# Fitting a nanobody to a loop on an ASCH domain

The surface covered by this nanobody, on a bacterial ASCH domain-containing protein, consisted of a largely hydrophobic loop, neighboring strands and the C-terminal tail. All structures and binding outcomes here were predicted by computer, not measured.

Target sequence: MNHLAIFTDSAIKDIFSGKKTIDSRFSLKRIPPFARVSSGDLVYIKKSGGKIMGQFKVKSVIFFDNLNEELFTKIKRDYNKYIKADKYFWNDHLESKYGTLMFISEVQPVLFPIYIEKRDRRPWVLLDDLKVVRHG

Starting nanobody: QVQLQESGGGLVQAGGSLRLSCAASGFTVSTADMGWYRQAPGKEREFVAAIYSSGGTDYADSVKGRFTISRDNAKNTVYLQMNSLKPEDTAVYYCAAQEFRGGPLYNYWGQGTQVTVSS

Residues are numbered sequentially along each chain, not by an antibody scheme.

At the start, the target's Phe112 sat among the binder's Tyr37, Phe47, Ala50, Tyr52, Ala96 and Gln98. Its neighbor Leu111 met the binder's Tyr37, Gln98, Asn107 and Trp109, while the middle of CDR3 reached the target's strands at Leu42, Tyr44 and Gln55. Each mutant was built on, and compared with, the current lead, initially this starting design.

## CDR3 and CDR1 across the site

Q98S+N107D was a far poorer predicted binder. In CDR3, Gln98 had hydrogen-bonded to the target's backbone at Leu111 and Phe112, and Asn107 to the backbone at Pro109. Serine has less reach, and aspartate lacks an amide's hydrogen-bond donor. However, the mutant could not be placed reliably, and neither substitution could be singled out.

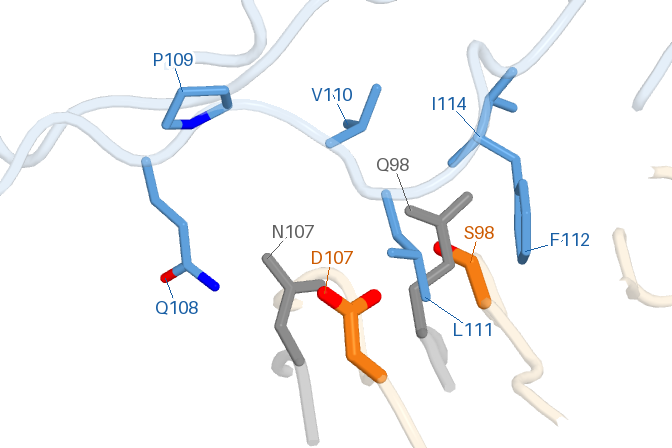
Q98S+N107D beside target Pro109, Leu111 and Phe112, with old side chains gray, new ones orange and target residues blue. In every panel, a dashed line is a polar contact in that particular model; a bond that most other predictions lack is treated as absent in the text.

G103H was predicted to impair binding. The binder's Gly103 had formed a backbone hydrogen bond to target Tyr44. Histidine instead rested against Tyr44 and hydrogen-bonded to target Asn2, an exchange that apparently did not repay the cost of accommodating a side chain here.

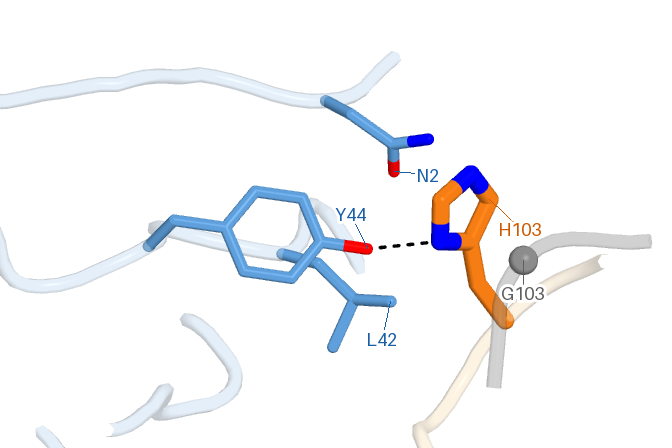
G103H near target Asn2, Leu42 and Tyr44, with the old binder superimposed on the new pose.

In CDR1, D33W was predicted to be harmful. Asp33 had only grazed target Phe112 and Ile114, whereas tryptophan lay against both and reached His135. Meanwhile, binder Tyr37 lost contact with Phe112, and binder Phe100 with target Tyr44, suggesting that the large ring disturbed the existing fit.

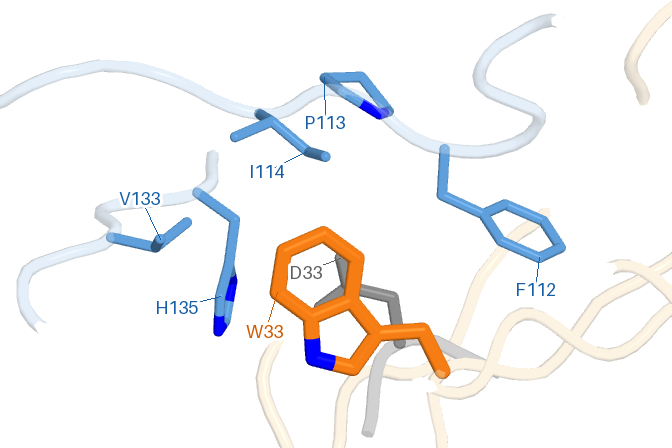
D33W beside target Phe112, Ile114 and His135.

## The middle of CDR3

P104L gave a better predicted binder and became the current lead. Like the proline, Leu104 touched target Leu42, but new contacts appeared in CDR2: Tyr52 and Asp58 engaged target Tyr115, and Ser54 met target Gly136. Leucine may have preserved the hydrophobic pairing while releasing proline's backbone constraint, letting the nanobody settle differently.

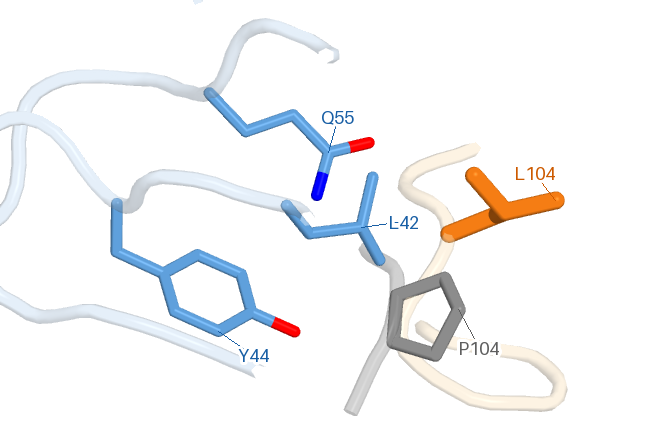
P104L near target Leu42, Tyr44 and Gln55.

On this lead, F100I was predicted to impair binding severely. The binder's Phe100 had spanned target Tyr44, Ile114 and Leu130; the smaller isoleucine kept Ile114 and picked up Arg134. Binder Tyr52 also lost its hydrogen bond to the backbone of target Pro113 and its contact with Tyr115. In this sequence context, the ring may have helped position the wider interface.

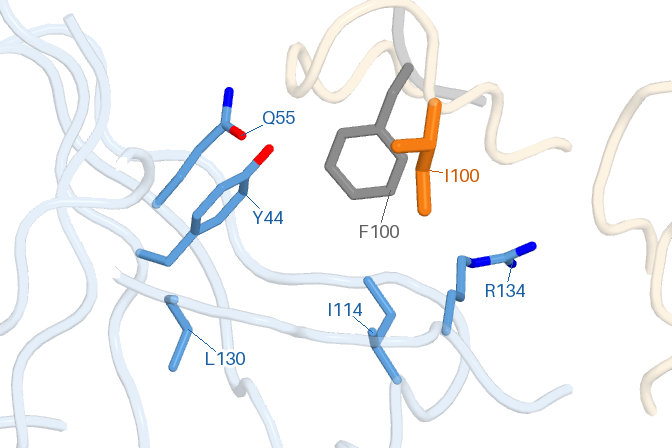
F100I among target Tyr44, Ile114, Leu130 and Arg134.

## The base of CDR3

Q98L produced a much poorer predicted binder, with no dependable placement on the target. Leucine is close to glutamine in size, but its side chain cannot hydrogen-bond to the backbone of target Leu111 and Phe112. That pointed to a polar requirement within an otherwise greasy patch.

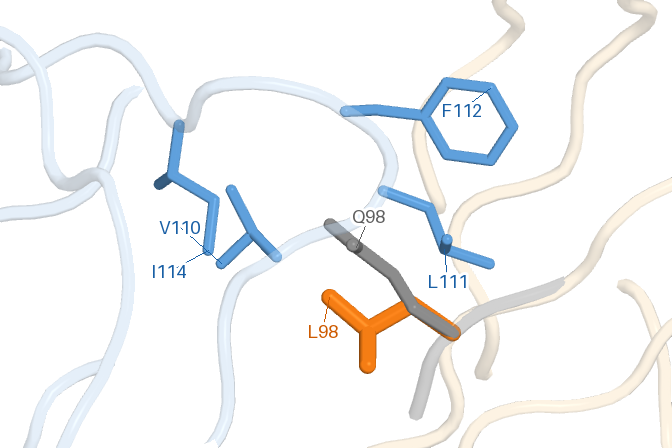
Q98L superimposed on the lead's pose, beside target Leu111 and Phe112.

A96E was predicted to be very harmful. The methyl group of binder Ala96 had sat against target Phe112. The mutant's binding geometry was too uncertain to interpret, but burying a larger, negatively charged group beside that ring would probably be costly.

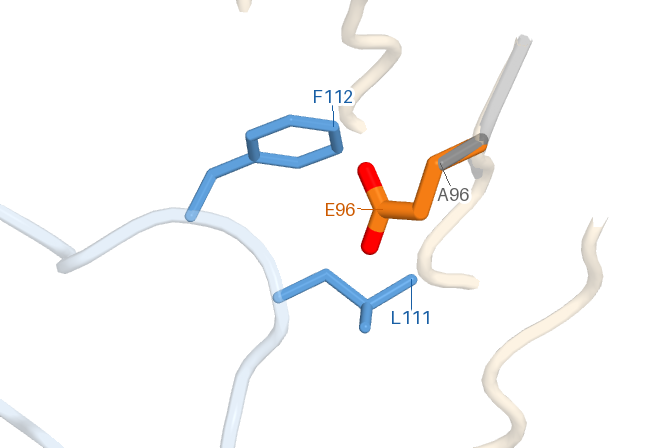
A96E overlaid on the lead's pose, near target Leu111 and Phe112.

With Q98F, predicted binding was greatly impaired, and no trustworthy complex emerged. Phenylalanine added bulk and, like leucine, could not reproduce glutamine's hydrogen bonds to the target loop. A hydrophobic loop still has a polar backbone that needs partners when buried.

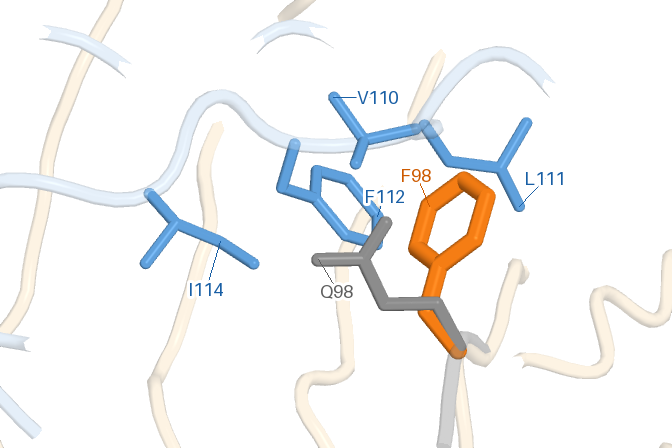
Q98F placed in the lead's pose, alongside target Val110, Leu111, Phe112 and Ile114.

The A96L mutant was a poorer predicted binder. Leucine kept alanine's contact with target Phe112 and added Leu111, but the binder's CDR2 lost contacts with target Tyr115 and Gly136. The penalty was milder than for glutamate, consistent with a nonpolar pocket that had little spare room.

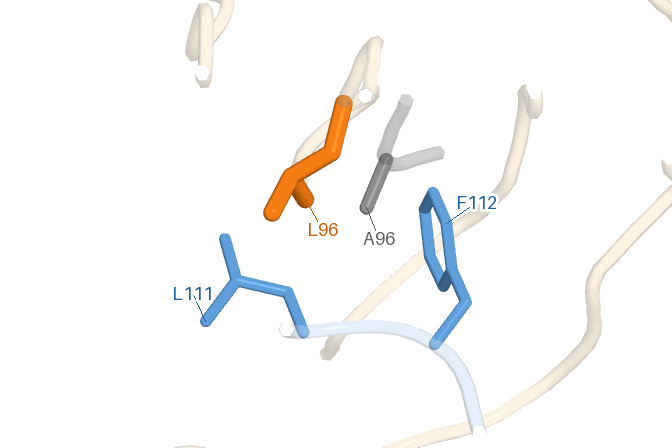
A96L next to target Leu111 and Phe112.

## Along both flanks of CDR3

E99R+Y106K was predicted to improve binding, and both substitutions joined P104L in the current lead. Neither position touched the target consistently, before or after. Elsewhere, binder Tyr52 gained target His135 while CDR2 gave up contacts with Tyr115 and Gly136. These shifts did not explain the gain; added positive charge or an altered loop shape might, and neither substitution could be credited alone.

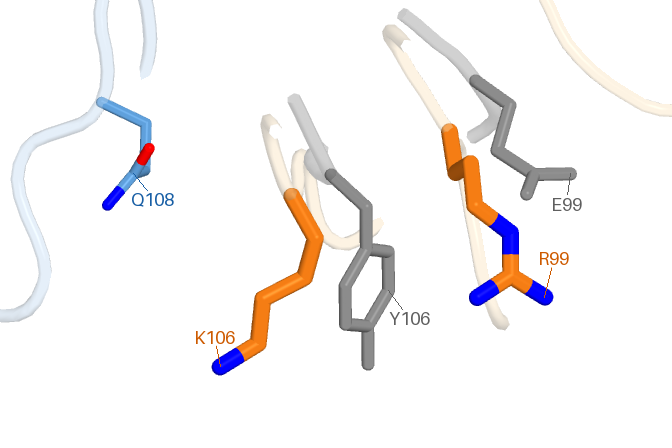
E99R+Y106K shown with target Gln108.

Q98F+L105S was a far poorer predicted binder, for which no reliable arrangement was found. Besides removing the Gln98 amide again, it shortened binder Leu105, which had lain against target Gln55, Gln108 and Val110. Because Q98F alone had been so damaging on the previous lead, the serine's share remained unknown.

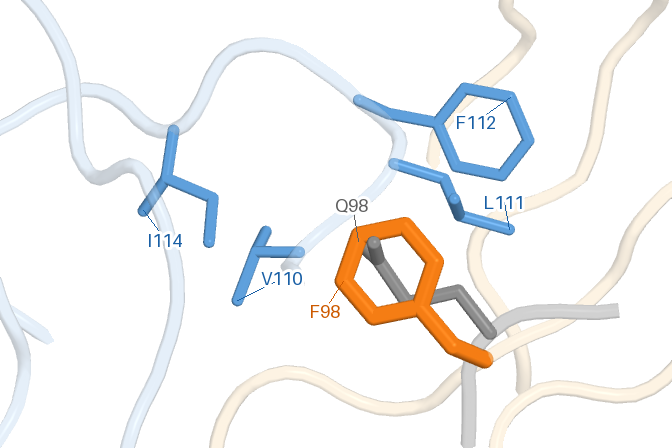
The Q98F substitution near target Val110, Leu111, Phe112 and Ile114.

F100V+L105E was predicted to be strongly harmful. Binder Phe100 had contacted target Tyr44, Ile114 and Arg134, but valine only brushed Tyr44 and Arg134. Glu105 scarcely reached target Gln108 and lacked Leu105's backbone hydrogen bond to Gln55. Binder Gly103 also lost its bond to Gln55, and Leu104 left target Leu42 for Gly54. Together, the substitutions seemed to loosen CDR3 from the strands.

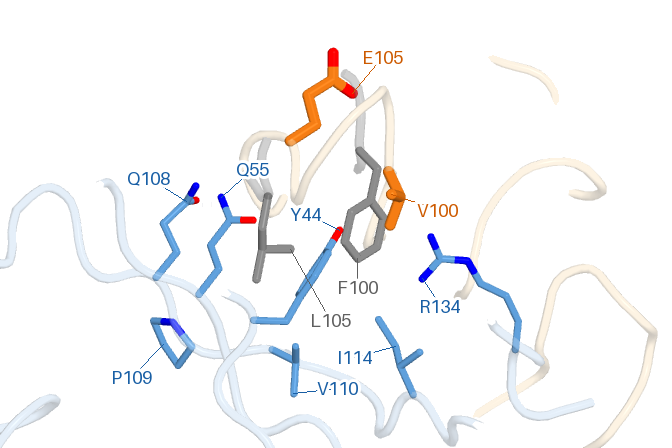
F100V+L105E among target Tyr44, Gln55, Gln108, Val110, Ile114 and Arg134.

N107S was predicted to be harmless but brought no clear benefit, so the lead kept Asn107. Serine retained the contact with target Leu111 while dropping the hydrogen bond to the Pro109 backbone. That bond was either dispensable or offset by gains such as a hydrogen bond from binder Asp58 to target Tyr115.

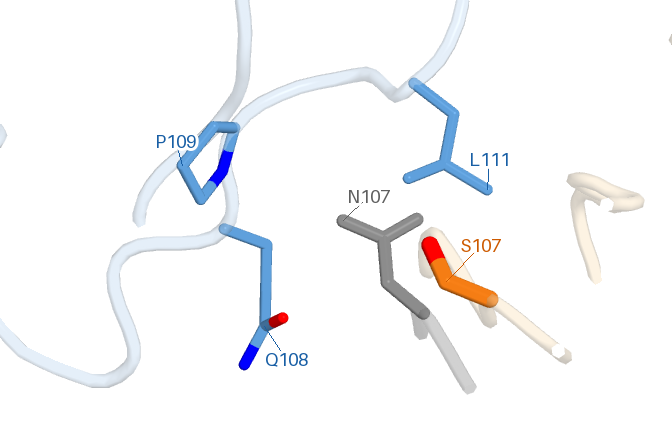
N107S beside target Gln108, Pro109 and Leu111.

F100I, now tried on the lead carrying E99R+Y106K, was predicted to be helpful and was carried forward. Isoleucine kept target Ile114 and Arg134 and traded Tyr44 for Val132. Tyr44 instead hydrogen-bonded to the backbone of binder Gly103, while binder Gln98 and Leu105 gained target Ile114 and Gly54, respectively. The same substitution had been very harmful earlier, so Arg99 and Lys106 may have changed how CDR3 accommodated a branched side chain.

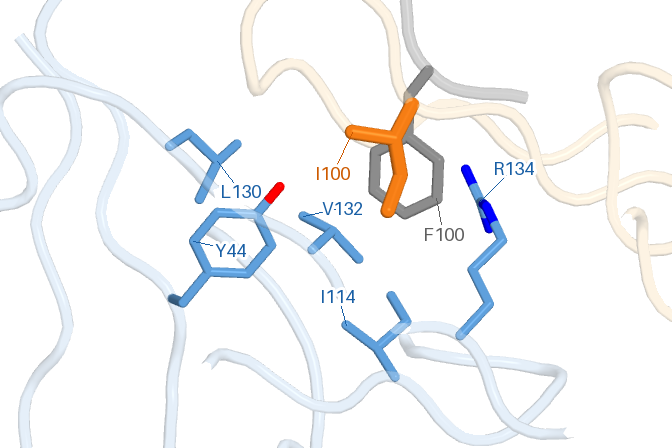
F100I near target Tyr44, Ile114, Val132 and Arg134.

## CDR2 and the Phe112 pocket

Y52L+A96Y was predicted to impair binding sharply. Binder Tyr52 had covered target Pro113, His135 and Gly136; leucine kept only Gly136 of these and met Phe112. Tyr96 touched target Leu111 instead of Phe112, which also lost its contacts with binder Asp33, Tyr37 and Gln98. Crowding at position 96 would fit the earlier mutants, although the effects of these substitutions could not be separated.

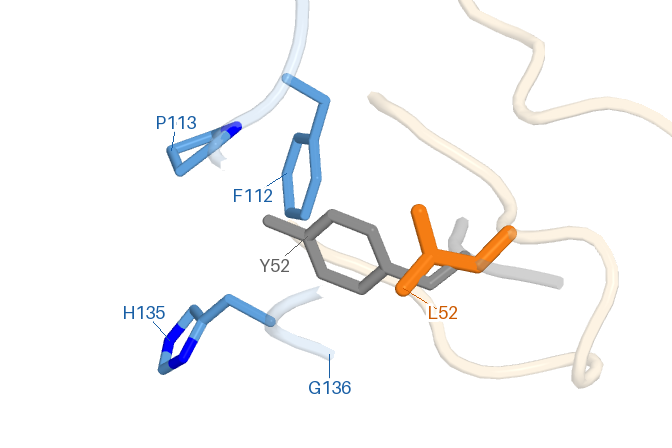
The Y52L substitution beside target Phe112, Pro113, His135 and Gly136.

## The whole interface

The best design carried E99R+F100I+P104L+Y106K, all in CDR3. It was a far better predicted binder than the starting nanobody, and its interface was modelled with confidence.

Final nanobody: QVQLQESGGGLVQAGGSLRLSCAASGFTVSTADMGWYRQAPGKEREFVAAIYSSGGTDYADSVKGRFTISRDNAKNTVYLQMNSLKPEDTAVYYCAAQRIRGGLLKNYWGQGTQVTVSS

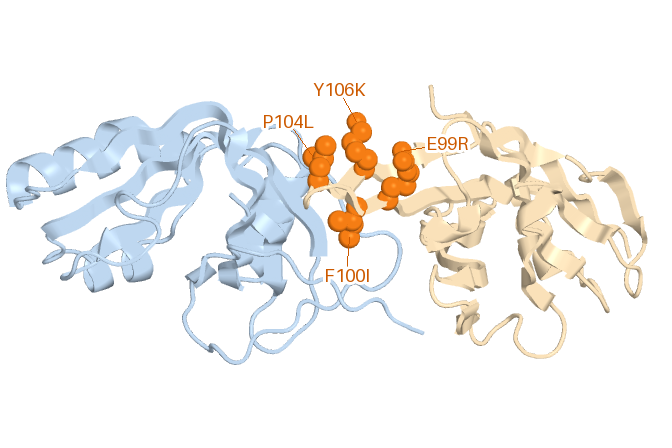
The final complex, with the target pale blue, the binder pale orange and the E99R+F100I+P104L+Y106K side chains as orange spheres.

## What this target wants from a binder

The predictions favored a snug pocket for target Leu111 and Phe112, built from the binder's aromatic Tyr37, Phe47 and Trp109 and its small Ala50 and Ala96. Of these, only position 96 was varied, and every mutant with a larger residue there fared worse. Tyr37 and Gln98 supplied hydrogen bonds to the target loop's backbone, and every mutant lacking that glutamine was a far poorer predicted binder.

Against the target's strands, they favored glycine at binder position 103, bonding through its backbone to Tyr44 and Gln55, followed by leucines at 104 and 105. Toward the tail, binder Tyr52 covered His135 and Gly136, and binder Asp33 formed a salt bridge with Arg134. Position 100 suited a sizeable hydrophobic residue, with isoleucine preferred only once the favorable Arg99 and Lys106 pair was present. Position 107 accepted asparagine or serine.

The predictions argued against bulk or charge at binder position 96, hydrophobic replacements at 98, tryptophan at 33, histidine at 103, and valine at 100 combined with glutamate at 105. They favored preserving the fit of the whole interface over adding contacts at a single residue.